Mutating a helical minibinder against sirohydrochlorin cobaltochelatase

The binder covers a patch of sirohydrochlorin cobaltochelatase from Euryarchaeota made of a loop near the N-terminus, the start of the helix that follows it, and a second loop alongside. This surface mixes lysines with exposed rings from proline, tyrosine, phenylalanine and histidine. Every structure and outcome here is computed by a model that judges predicted interfaces, and none is measured.

Target sequence: MEALVLVGHGSKLPYSKQTVTEVADKIRAKGQFEVVEVGMMEFNHPTIPEAIQKVIDMGYKKIVVTPVFLAPGNHTERDIPTILGLLDEECHDENCDCHNHGHAHSHEHGHDHAHGHAHSHGDPMDIPEDVEIIYRKPMGADDRVIDIVLDRAKGL

Starting binder, 82 residues: GSEELREKLEELLEWMRENEDVDDKEKLYKFYDIVADVWSQATPRQRKVLLSIVEKVDEAPEEEQYEVLEELINEALEQGLL

Here is the predicted structure of the unmutated complex.
């Protein structure tokens, strides 16, 4: 049993959610996944955790998560993987640099009072251990994207 | 059709009154979500009104945006624009 969760960016305007919903409808019509849901990063519902929790509640144990984005960026390489619990705790570069150094801004002051919450990239959602999340890459410069861009440039 | 948008916005206003403690950003997000969900069924006039509300909210300072949103929704409903 496989579920697909498409990720859209979201927008204050309707077009982002409308477009990714149309993509989901067209994918459903192909019948290659038993369920297709949409999760939005910002501005719209359902959010990514809401969409994933919905398919978990439906009993799916294998969930493919696919961003409907052209290019990689912080959302696809950091934010979504963090929500999904797929990103190892990252060493900040200040440890990995040799730091020489030069600037020791060691201080310490990040000023924030409550350490415990200052970080952070938000918490990963709770995903049961028997659920497999399969995270796919954005579209990139796929040849099919190039064909679409050329068609649009020609007014098609 | 057109009655669905009015109902969703009236429900939003009632939810906002019942949930004063909820973060203003989440209240704004509920509105943006309604706009997206009704867009395909909205008439051209309804679309123009909704986009005008989004634009005016976006022009306001962030800390005032929820209050501006609530006022604009109430005005549109009272004037029968939706």
């Amino acid at each position: 049993m496989e579920a697909l969760v498409l990720v859209g960016h979201g927008s204050k305007l309707p077009y982002s959610k409308q477009t990714v919903t149309e993509v989901a409808d067209k994918i459903r019509a192909k019948g290659q996944f038993e369920v297709v849901e949409v999760g939005m990063m910002e501005f719209n519902h359902p959010t990514i955790p809401e969409a994933i929790q919905k398919v978990i509640d439906m009993g799916y144990k294998k969930i493919v998560v696919t961003p409907v984005f052209l290019a990689p960026g912080n959302h696809t390489e950091r934010d979504i993987p963090t929500i999904l619990g797929l990103l190892d705790e990252e060493c900040h570069d200040e440890n990995c640099d040799c730091h020489n150094h030069g600037h020791a801004h060691s201080h310490e002051h990040g000023h924030d009072h409550a350490h415990g919450h200052a970080h952070s990239h938000g918490d990963p959602m709770d995903i049961p251990e028997d659920v497999e999340i399969i995270y796919r890459k954005p579209m990139g410069a796929d040849d099919r994207v190039i064909d679409i861009v050329l068609d649009r440039a020609k007014g098609l | 059709g057109s009655e669905e948008l009015r109902e969703k916005l009236e429900e939003l206003l009632e939810w906002m009154r019942e949930n004063e403690d909820v973060d203003d950003k989440e209240k704004l997000y509920k509105f943006y979500d309604i706009v997206a969900d009704v867009w395909s069924q909205a008439t051209p006039r309804q679309r123009k009104v909704l986009l005008s509300i989004v634009e005016k909210v976006d022009e306001a300072p962030e800390e005032e945006q929820y209050e501006v949103l609530e006022e604009l929704i109430n005005e549109a409903l009272e004037q029968g624009l939706l």

In the starting model, the binder's second helix supplies most of the interface, from Tyr29 to Trp39, and its third helix reaches the target's Lys12 through Val54 and Asp58. Each trial mutates the incumbent, the best design so far, and is ranked against it on predicted binding. Mutations are always in the binder.

Trial 1. Tyr29→Trp/Asp37→Gly/Leu51→Phe/Asp58→Ser ranks worse. In the incumbent, Asp37 and Asp58 form salt bridges with the target's Lys17 and Lys12, Tyr29 rests against its Glu42 and Phe43, and Leu51 grazes its Leu13, Pro14 and Tyr15. The variant cannot be placed reliably, so its contacts are unknown. Removing the acids that face the lysines is a plausible cost, as is putting flexible glycine in a helix, but the mutations are not tested apart.

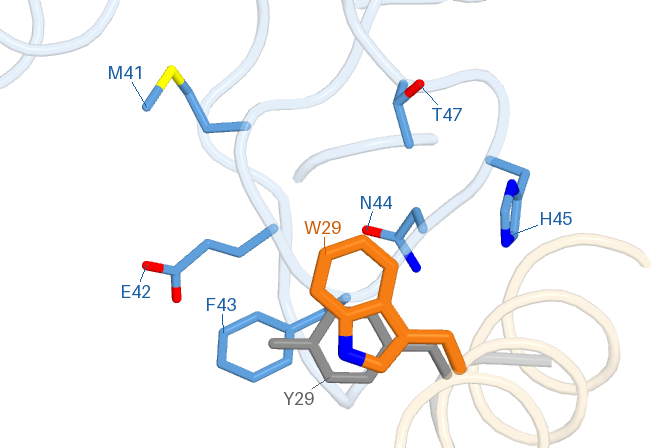
Tyr29→Trp near the target's Glu42, Phe43 and His45, with the old side chain gray, the new one orange and target residues blue. Dashes in these pictures mark polar contacts in a single prediction; the text follows the consensus of the predictions, so the two can differ.

Trial 2. Tyr32→Met/Asp33→Ala/Ala36→Leu/Asp58→Glu ranks far worse, and no dependable bound structure emerges. In the incumbent, Tyr32 lies against the target's Lys12 and Phe43, and Ala36 against its Pro14 and Lys17. Asp33 pairs with Lys17 and hydrogen-bonds to the target backbone at His45, neither of which an alanine side chain can do. Leucine may also be too large for the space at 36, and glutamate at 58 keeps the charge but changes its reach.

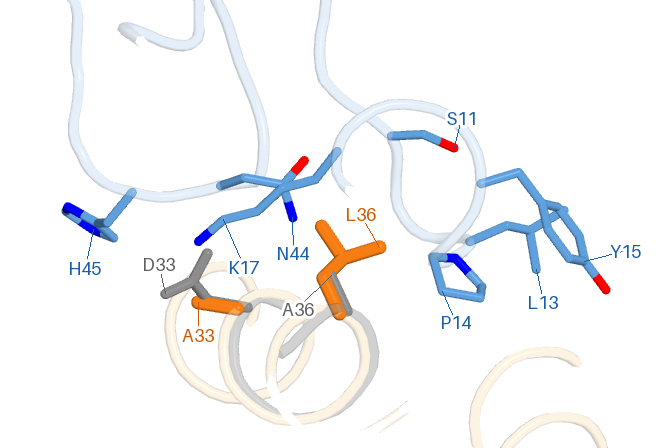
Ala36→Leu and Asp33→Ala, laid onto the incumbent's pose near the target's Pro14, Lys17 and His45.

Trial 3. With Tyr29→Trp/Tyr32→Gln/Asp33→Thr/Ala36→Trp, the design ranks far worse. All of these positions are on the face of the second helix that meets the target, and the altered face finds no convincing fit. Tryptophan at 36 puts the largest side chain where a methyl group met the target's Pro14 and Lys17, while glutamine at 32 removes the ring beside its Lys12. Either could contribute, as could the mutations at 29 and 33.

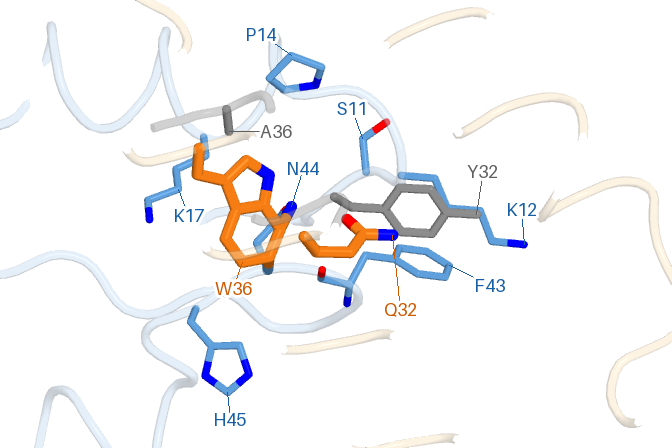
Tyr32→Gln and Ala36→Trp beside the target's Lys12, Pro14, Lys17 and Phe43.

Trial 4. Asp33→Leu/Leu51→Gln ranks far worse and leaves the binding mode uncertain. Leucine at 33 offers nothing polar to the target's Lys17 or to the backbone of its His45, and covering a backbone group without giving it a partner is generally costly. Leu51 has only marginal target contact, which makes position 33 the likelier cause, although glutamine at 51 could disturb the binder's own packing.

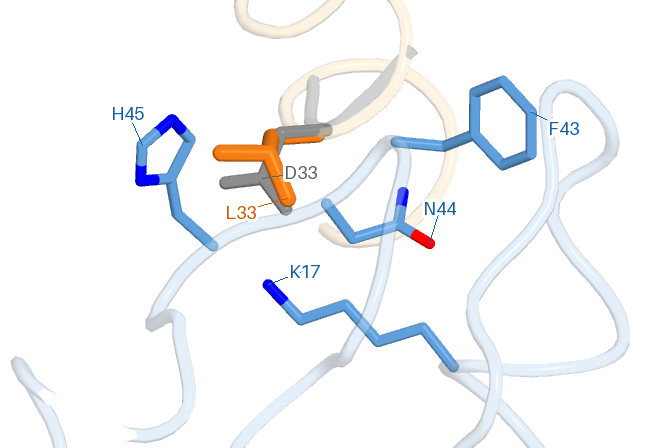
Asp33→Leu, laid onto the incumbent's pose beside the target's Lys17, Asn44 and His45.

Trial 5. The pair Tyr29→Gln/Ala36→Gly ranks far worse, with no trustworthy model of the complex. It removes the ring that lay on the target's Glu42 and Phe43 and the methyl group that met its Pro14 and Lys17. Alanine favors a helix and glycine loosens one, so the mutation at 36 may cost both packing and rigidity. Its share cannot be separated from that of Gln29.

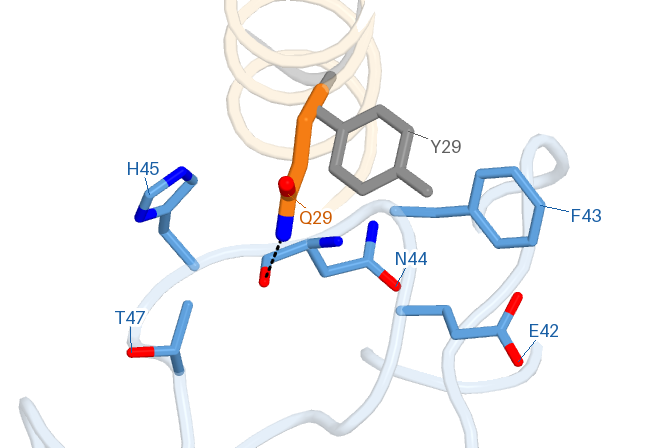
Tyr29→Gln next to the target's Glu42, Phe43 and Asn44.

Trial 6. Tyr32→Met/Asp58→Ala ranks far worse, and the variant's position on the target is unresolved. Both original residues engage the target's Lys12, Tyr32 by packing against it and Asp58 by pairing with its charge. A flat ring and an acid suit a lysine, with its greasy stem and charged tip. Taking both away plausibly releases this end of the interface.

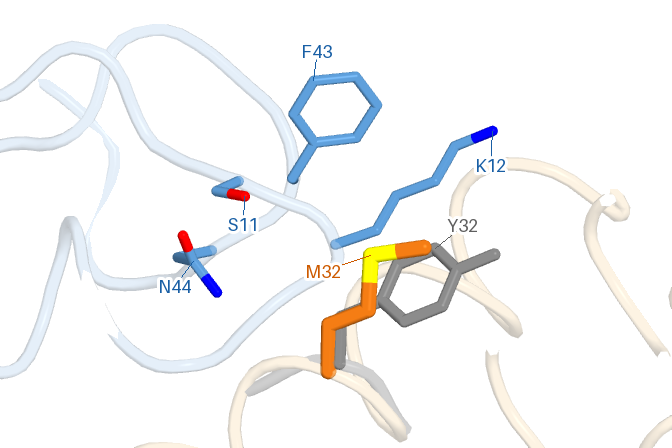
Tyr32→Met, laid onto the incumbent's pose near the target's Lys12 and Phe43.

Trial 7. Lys27→Tyr/Lys30→Ile/Gln41→Arg/Pro44→Glu ranks about the same, so the starting design remains the incumbent. The first three positions are on the binder's second helix and the last is on its third. None holds a lasting contact with the target before or after, which probably explains why such large changes in charge and shape make so little difference.

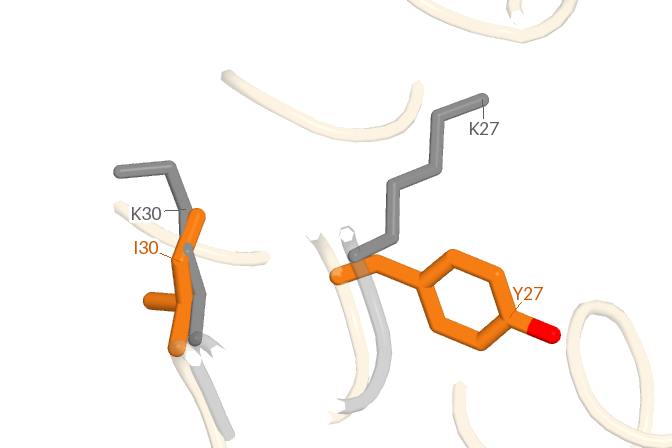
Lys27→Tyr and Lys30→Ile, with the old binder laid onto the new pose and no target residue near enough to draw.

Trial 8. For Tyr29→Val/Tyr32→Glu/Ala36→Trp/Val54→Trp, the ranking is far worse and the docking unreliable. The binder loses the rings that met the target's Phe43, and gains tryptophans where small residues met its Pro14, Lys17 and Lys12, so crowding is a reasonable suspicion. Glutamate at 32 could in principle pair with Lys12, but it does not rescue this combination.

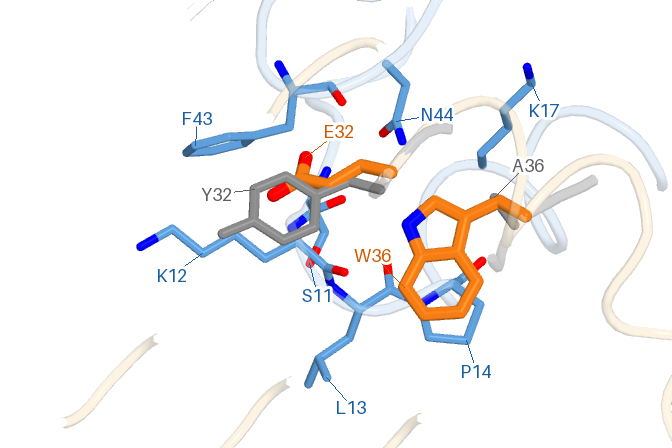
Tyr32→Glu and Ala36→Trp, laid onto the incumbent's pose near the target's Lys12, Pro14, Lys17 and Phe43.

Trial 9. Trp39→Ser ranks worse. In the incumbent, the tryptophan's indole covers the target's Pro14 and Tyr15, and with serine the model no longer settles on a placement. Because this mutation stands alone, the loss belongs to position 39. Proline and tyrosine rings pack well against a broad aromatic surface, which serine cannot supply.

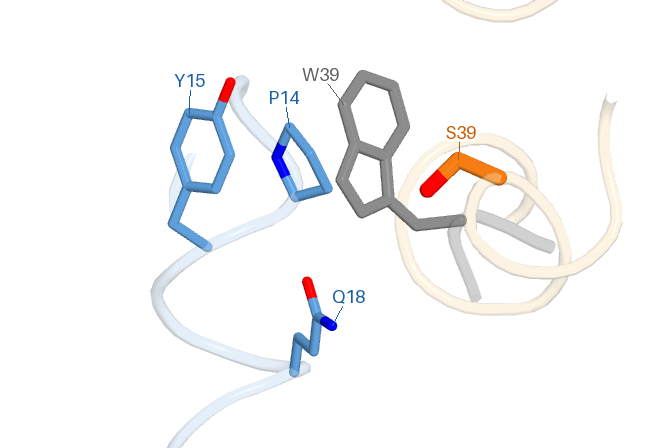
Trp39→Ser, laid onto the incumbent's pose by the target's Pro14, Tyr15 and Gln18.

Trial 10. Tyr29→Asn ranks better and becomes the incumbent. The tyrosine touched the target's Glu42 and Phe43, whereas asparagine keeps only the contact with Phe43. Elsewhere, the binder's Trp39 gains packing on the target's Gln18, and its Val54 eases away from Lys12. The gain belongs to this mutation, perhaps because a shorter side chain lets the helix settle a little differently.

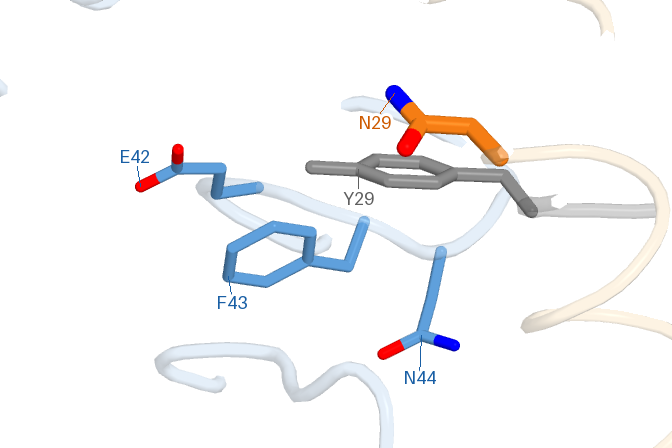
Tyr29→Asn beside the target's Glu42, Phe43 and Asn44.

Trial 11. Lys30→Tyr/Ile34→Ala/Arg45→Gln/Val54→Ile ranks better, and all four mutations are carried forward. Lys30 had no stable target contact, but Tyr30 lies against the target's His45. On the third helix, Val54 only brushed the target's Lys12 and Leu13, and the slightly larger isoleucine packs against Leu13. Positions 34 and 45 of the binder stay clear of the target. The added ring contact and hydrophobic packing are plausible sources of the gain, though neither is isolated.

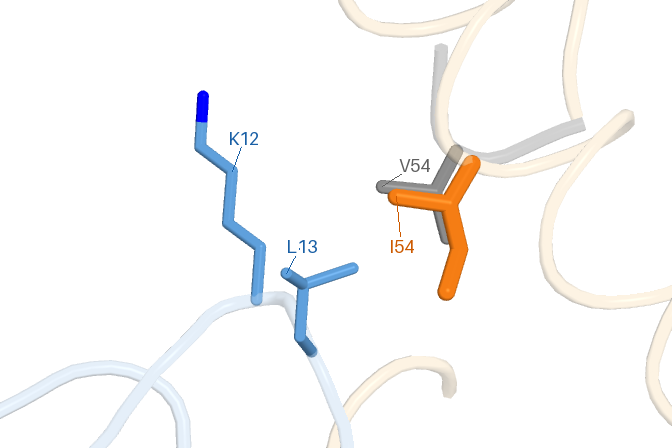
Val54→Ile next to the target's Lys12 and Leu13.

Trial 12. Glu26→Gln/Asn29→Gly/Trp39→Leu/Leu51→Glu ranks far worse, without a credible bound arrangement. Leucine is hydrophobic but lacks the flat surface that Trp39 spreads over the target's Pro14, Tyr15 and Gln18, so the result is consistent with trial 9. Glycine also removes the side chain that met the target's Phe43, and Glu51 brings a charge close to its Leu13 and Tyr15. Glu26 has no persistent target contact in this incumbent.

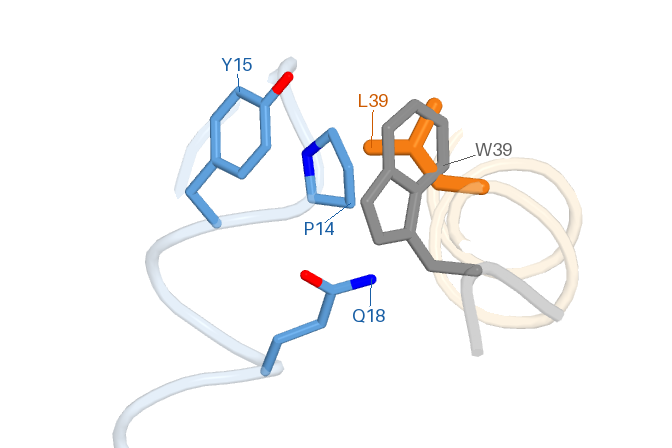
Trp39→Leu facing the target's Pro14, Tyr15 and Gln18.

Trial 13. The combination Tyr30→Asp/Asp33→Glu/Ile54→Met/Asp58→Asn ranks far worse, and its predicted placement is too doubtful to read. It gives up the ring on the target's His45, the branched side chain on its Leu13 and the charge paired with its Lys12. Glutamate at 33 remains acidic, but may be too long for a spot where aspartate fits against the target's Lys17, Asn44 and His45.

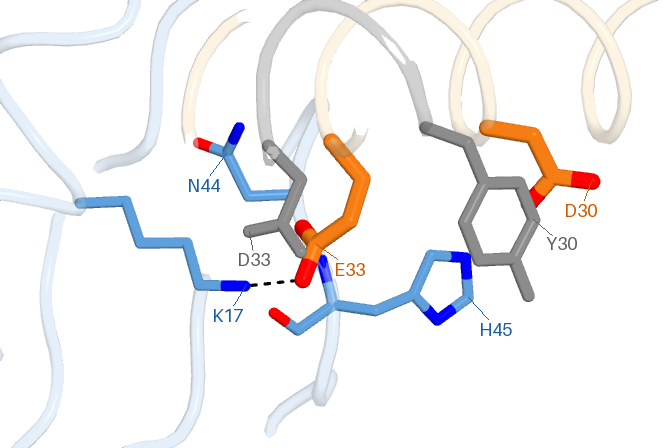
Asp33→Glu and Tyr30→Asp near the target's Lys17, Asn44 and His45.

Trial 14. Val22→Glu/Asn29→Tyr/Trp39→Tyr/Ile54→Val ranks far worse, although the variant still has a defined interface. Tyr29 regains the target's Glu42 and adds a hydrogen bond to the backbone of its Phe43. Tyr39 covers the target's Pro14 and Tyr15 and hydrogen-bonds to Tyr15, but no longer packs on Gln18. Val54 meets the target's Lys12 instead of Leu13, and position 22, in a binder loop, stays out of contact. Two earlier mutations are reversed here and the new hydrogen bonds do not compensate, but the contacts do not fully explain so large a drop.

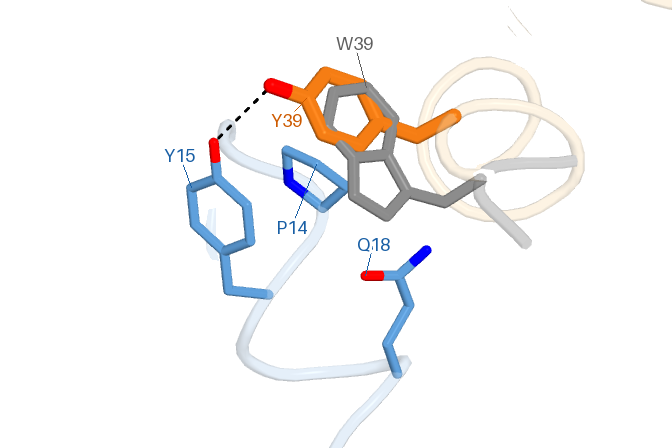
Trp39→Tyr against the target's Pro14, Tyr15 and Gln18.

Trial 15. Asp33→Ser/Ile73→Leu ranks far better and takes over as the incumbent. Serine keeps the hydrogen bond to the target backbone at His45, while dropping aspartate's salt bridge to Lys17 and its packing on Lys17, Asn44 and His45. The binder's Tyr32 also loses contact with the target's Phe43. A short hydroxyl may satisfy the backbone without the cost of partly burying a charge, especially as the binder's Asp37 still pairs with Lys17. The contacts alone do not show why the gain is so large, and Leu73, away from the target on the fourth helix, could contribute through the fold.

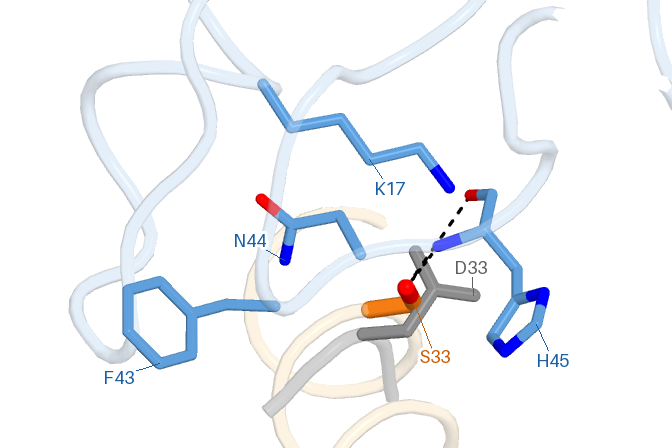
Asp33→Ser beside the target's Lys17, Asn44 and His45.

Trial 16. Tyr32→Phe/Ser40→Ala leaves the ranking essentially unchanged and is not kept. Phenylalanine lies against the target's Lys12 as tyrosine does, and position 40 only skims its Gln18 with either residue. Both hydroxyls appear dispensable. Since methionine, glutamine and glutamate at 32 all belong to variants that rank far worse, the ring is probably the useful part.

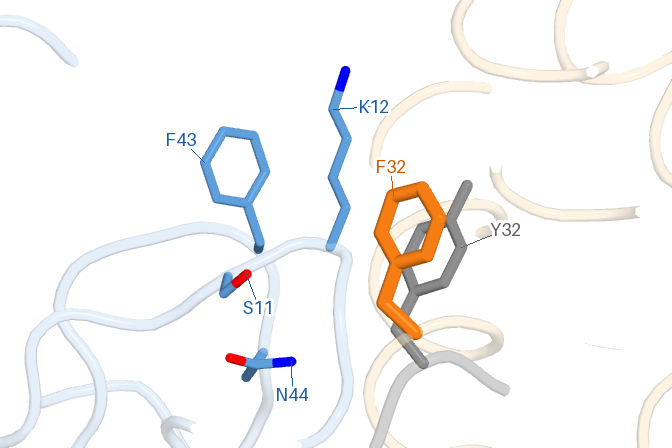
Tyr32→Phe near the target's Lys12 and Phe43.

Trial 17. Asn29→Tyr/Ser40→Asn ranks level with the incumbent, which stays. Tyr29 again spans the target's Glu42 and Phe43. Asn40 forms a hydrogen bond to the target's Gln18, while the binder's Trp39 loses its packing on that residue. Gains and losses may cancel, or the advantage of Asn29 in trial 10 may depend on the surrounding sequence.

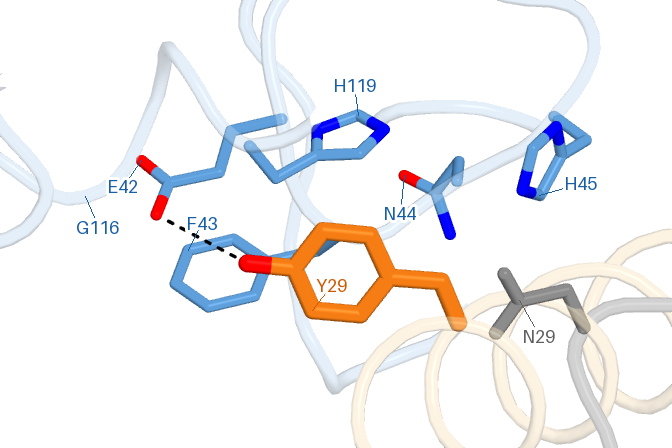
Asn29→Tyr beside the target's Glu42, Phe43, Asn44 and His45.

Trial 18. Glu26→Arg/Ser33→Gln/Asp37→Gly/Leu51→Ser ranks far worse and yields no reliable pose. In this incumbent, Glu26 hydrogen-bonds to the target's His45 and Ser33 to that residue's backbone, and both give way to longer side chains. Gly37 removes the remaining acid paired with the target's Lys17, and Ser51 takes hydrophobic bulk from the interface edge. Any of these could contribute.

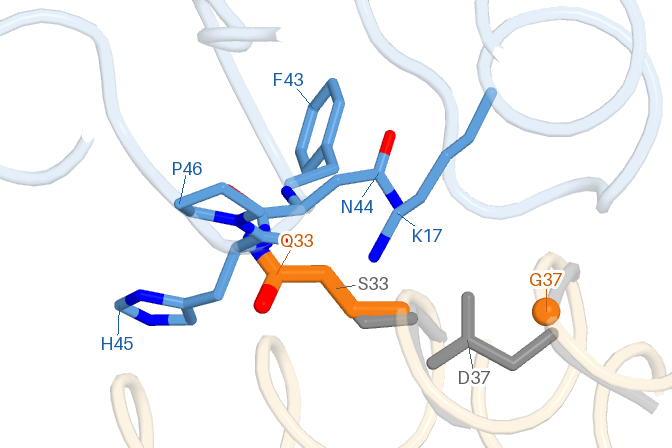
Ser33→Gln and Asp37→Gly, laid onto the incumbent's pose near the target's Lys17, Asn44 and His45.

The best design overall comes from trial 15 and carries Tyr29→Asn/Lys30→Tyr/Asp33→Ser/Ile34→Ala/Arg45→Gln/Val54→Ile/Ile73→Leu. It ranks far better than the start on predicted binding, and its interface is modelled with confidence.

Final binder: GSEELREKLEELLEWMRENEDVDDKEKLNYFYSAVADVWSQATPQQRKVLLSIIEKVDEAPEEEQYEVLEELLNEALEQGLL

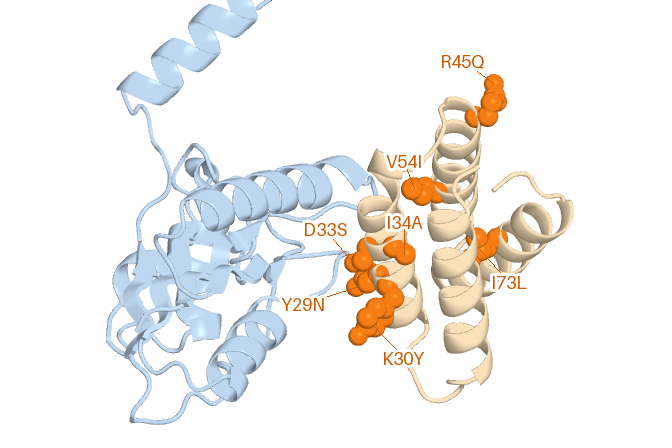
The whole final complex, with the target pale blue, the binder pale orange and side chains that differ from the start as orange spheres.

Against this target, the predictions favor a helix with a broad aromatic residue, Trp39, over the target's Pro14, Tyr15 and Gln18, and compact Val35 and Ala36 against Pro14. Each target lysine has an acidic partner, Asp37 for Lys17 and Asp58 for Lys12. Lys12 also takes a ring at binder position 32, either tyrosine or phenylalanine, and Ile54 supplies hydrophobic packing on Lys12 and Leu13. At the second target loop, the favored arrangement is a small polar Ser33 bonded to the His45 backbone, with Tyr30 and Glu26 also engaging His45. Asn29 meets the target's Phe43, though tyrosine can be tolerated there.

The predictions disfavor shrinking Trp39, which is the only loss traced to a single mutation. On the weaker evidence of combined mutations, they also disfavor bulky residues at 36, long or nonpolar ones at 33, glycine along the contact helix, loss of the ring at 32, and removal of the acids at 37 and 58.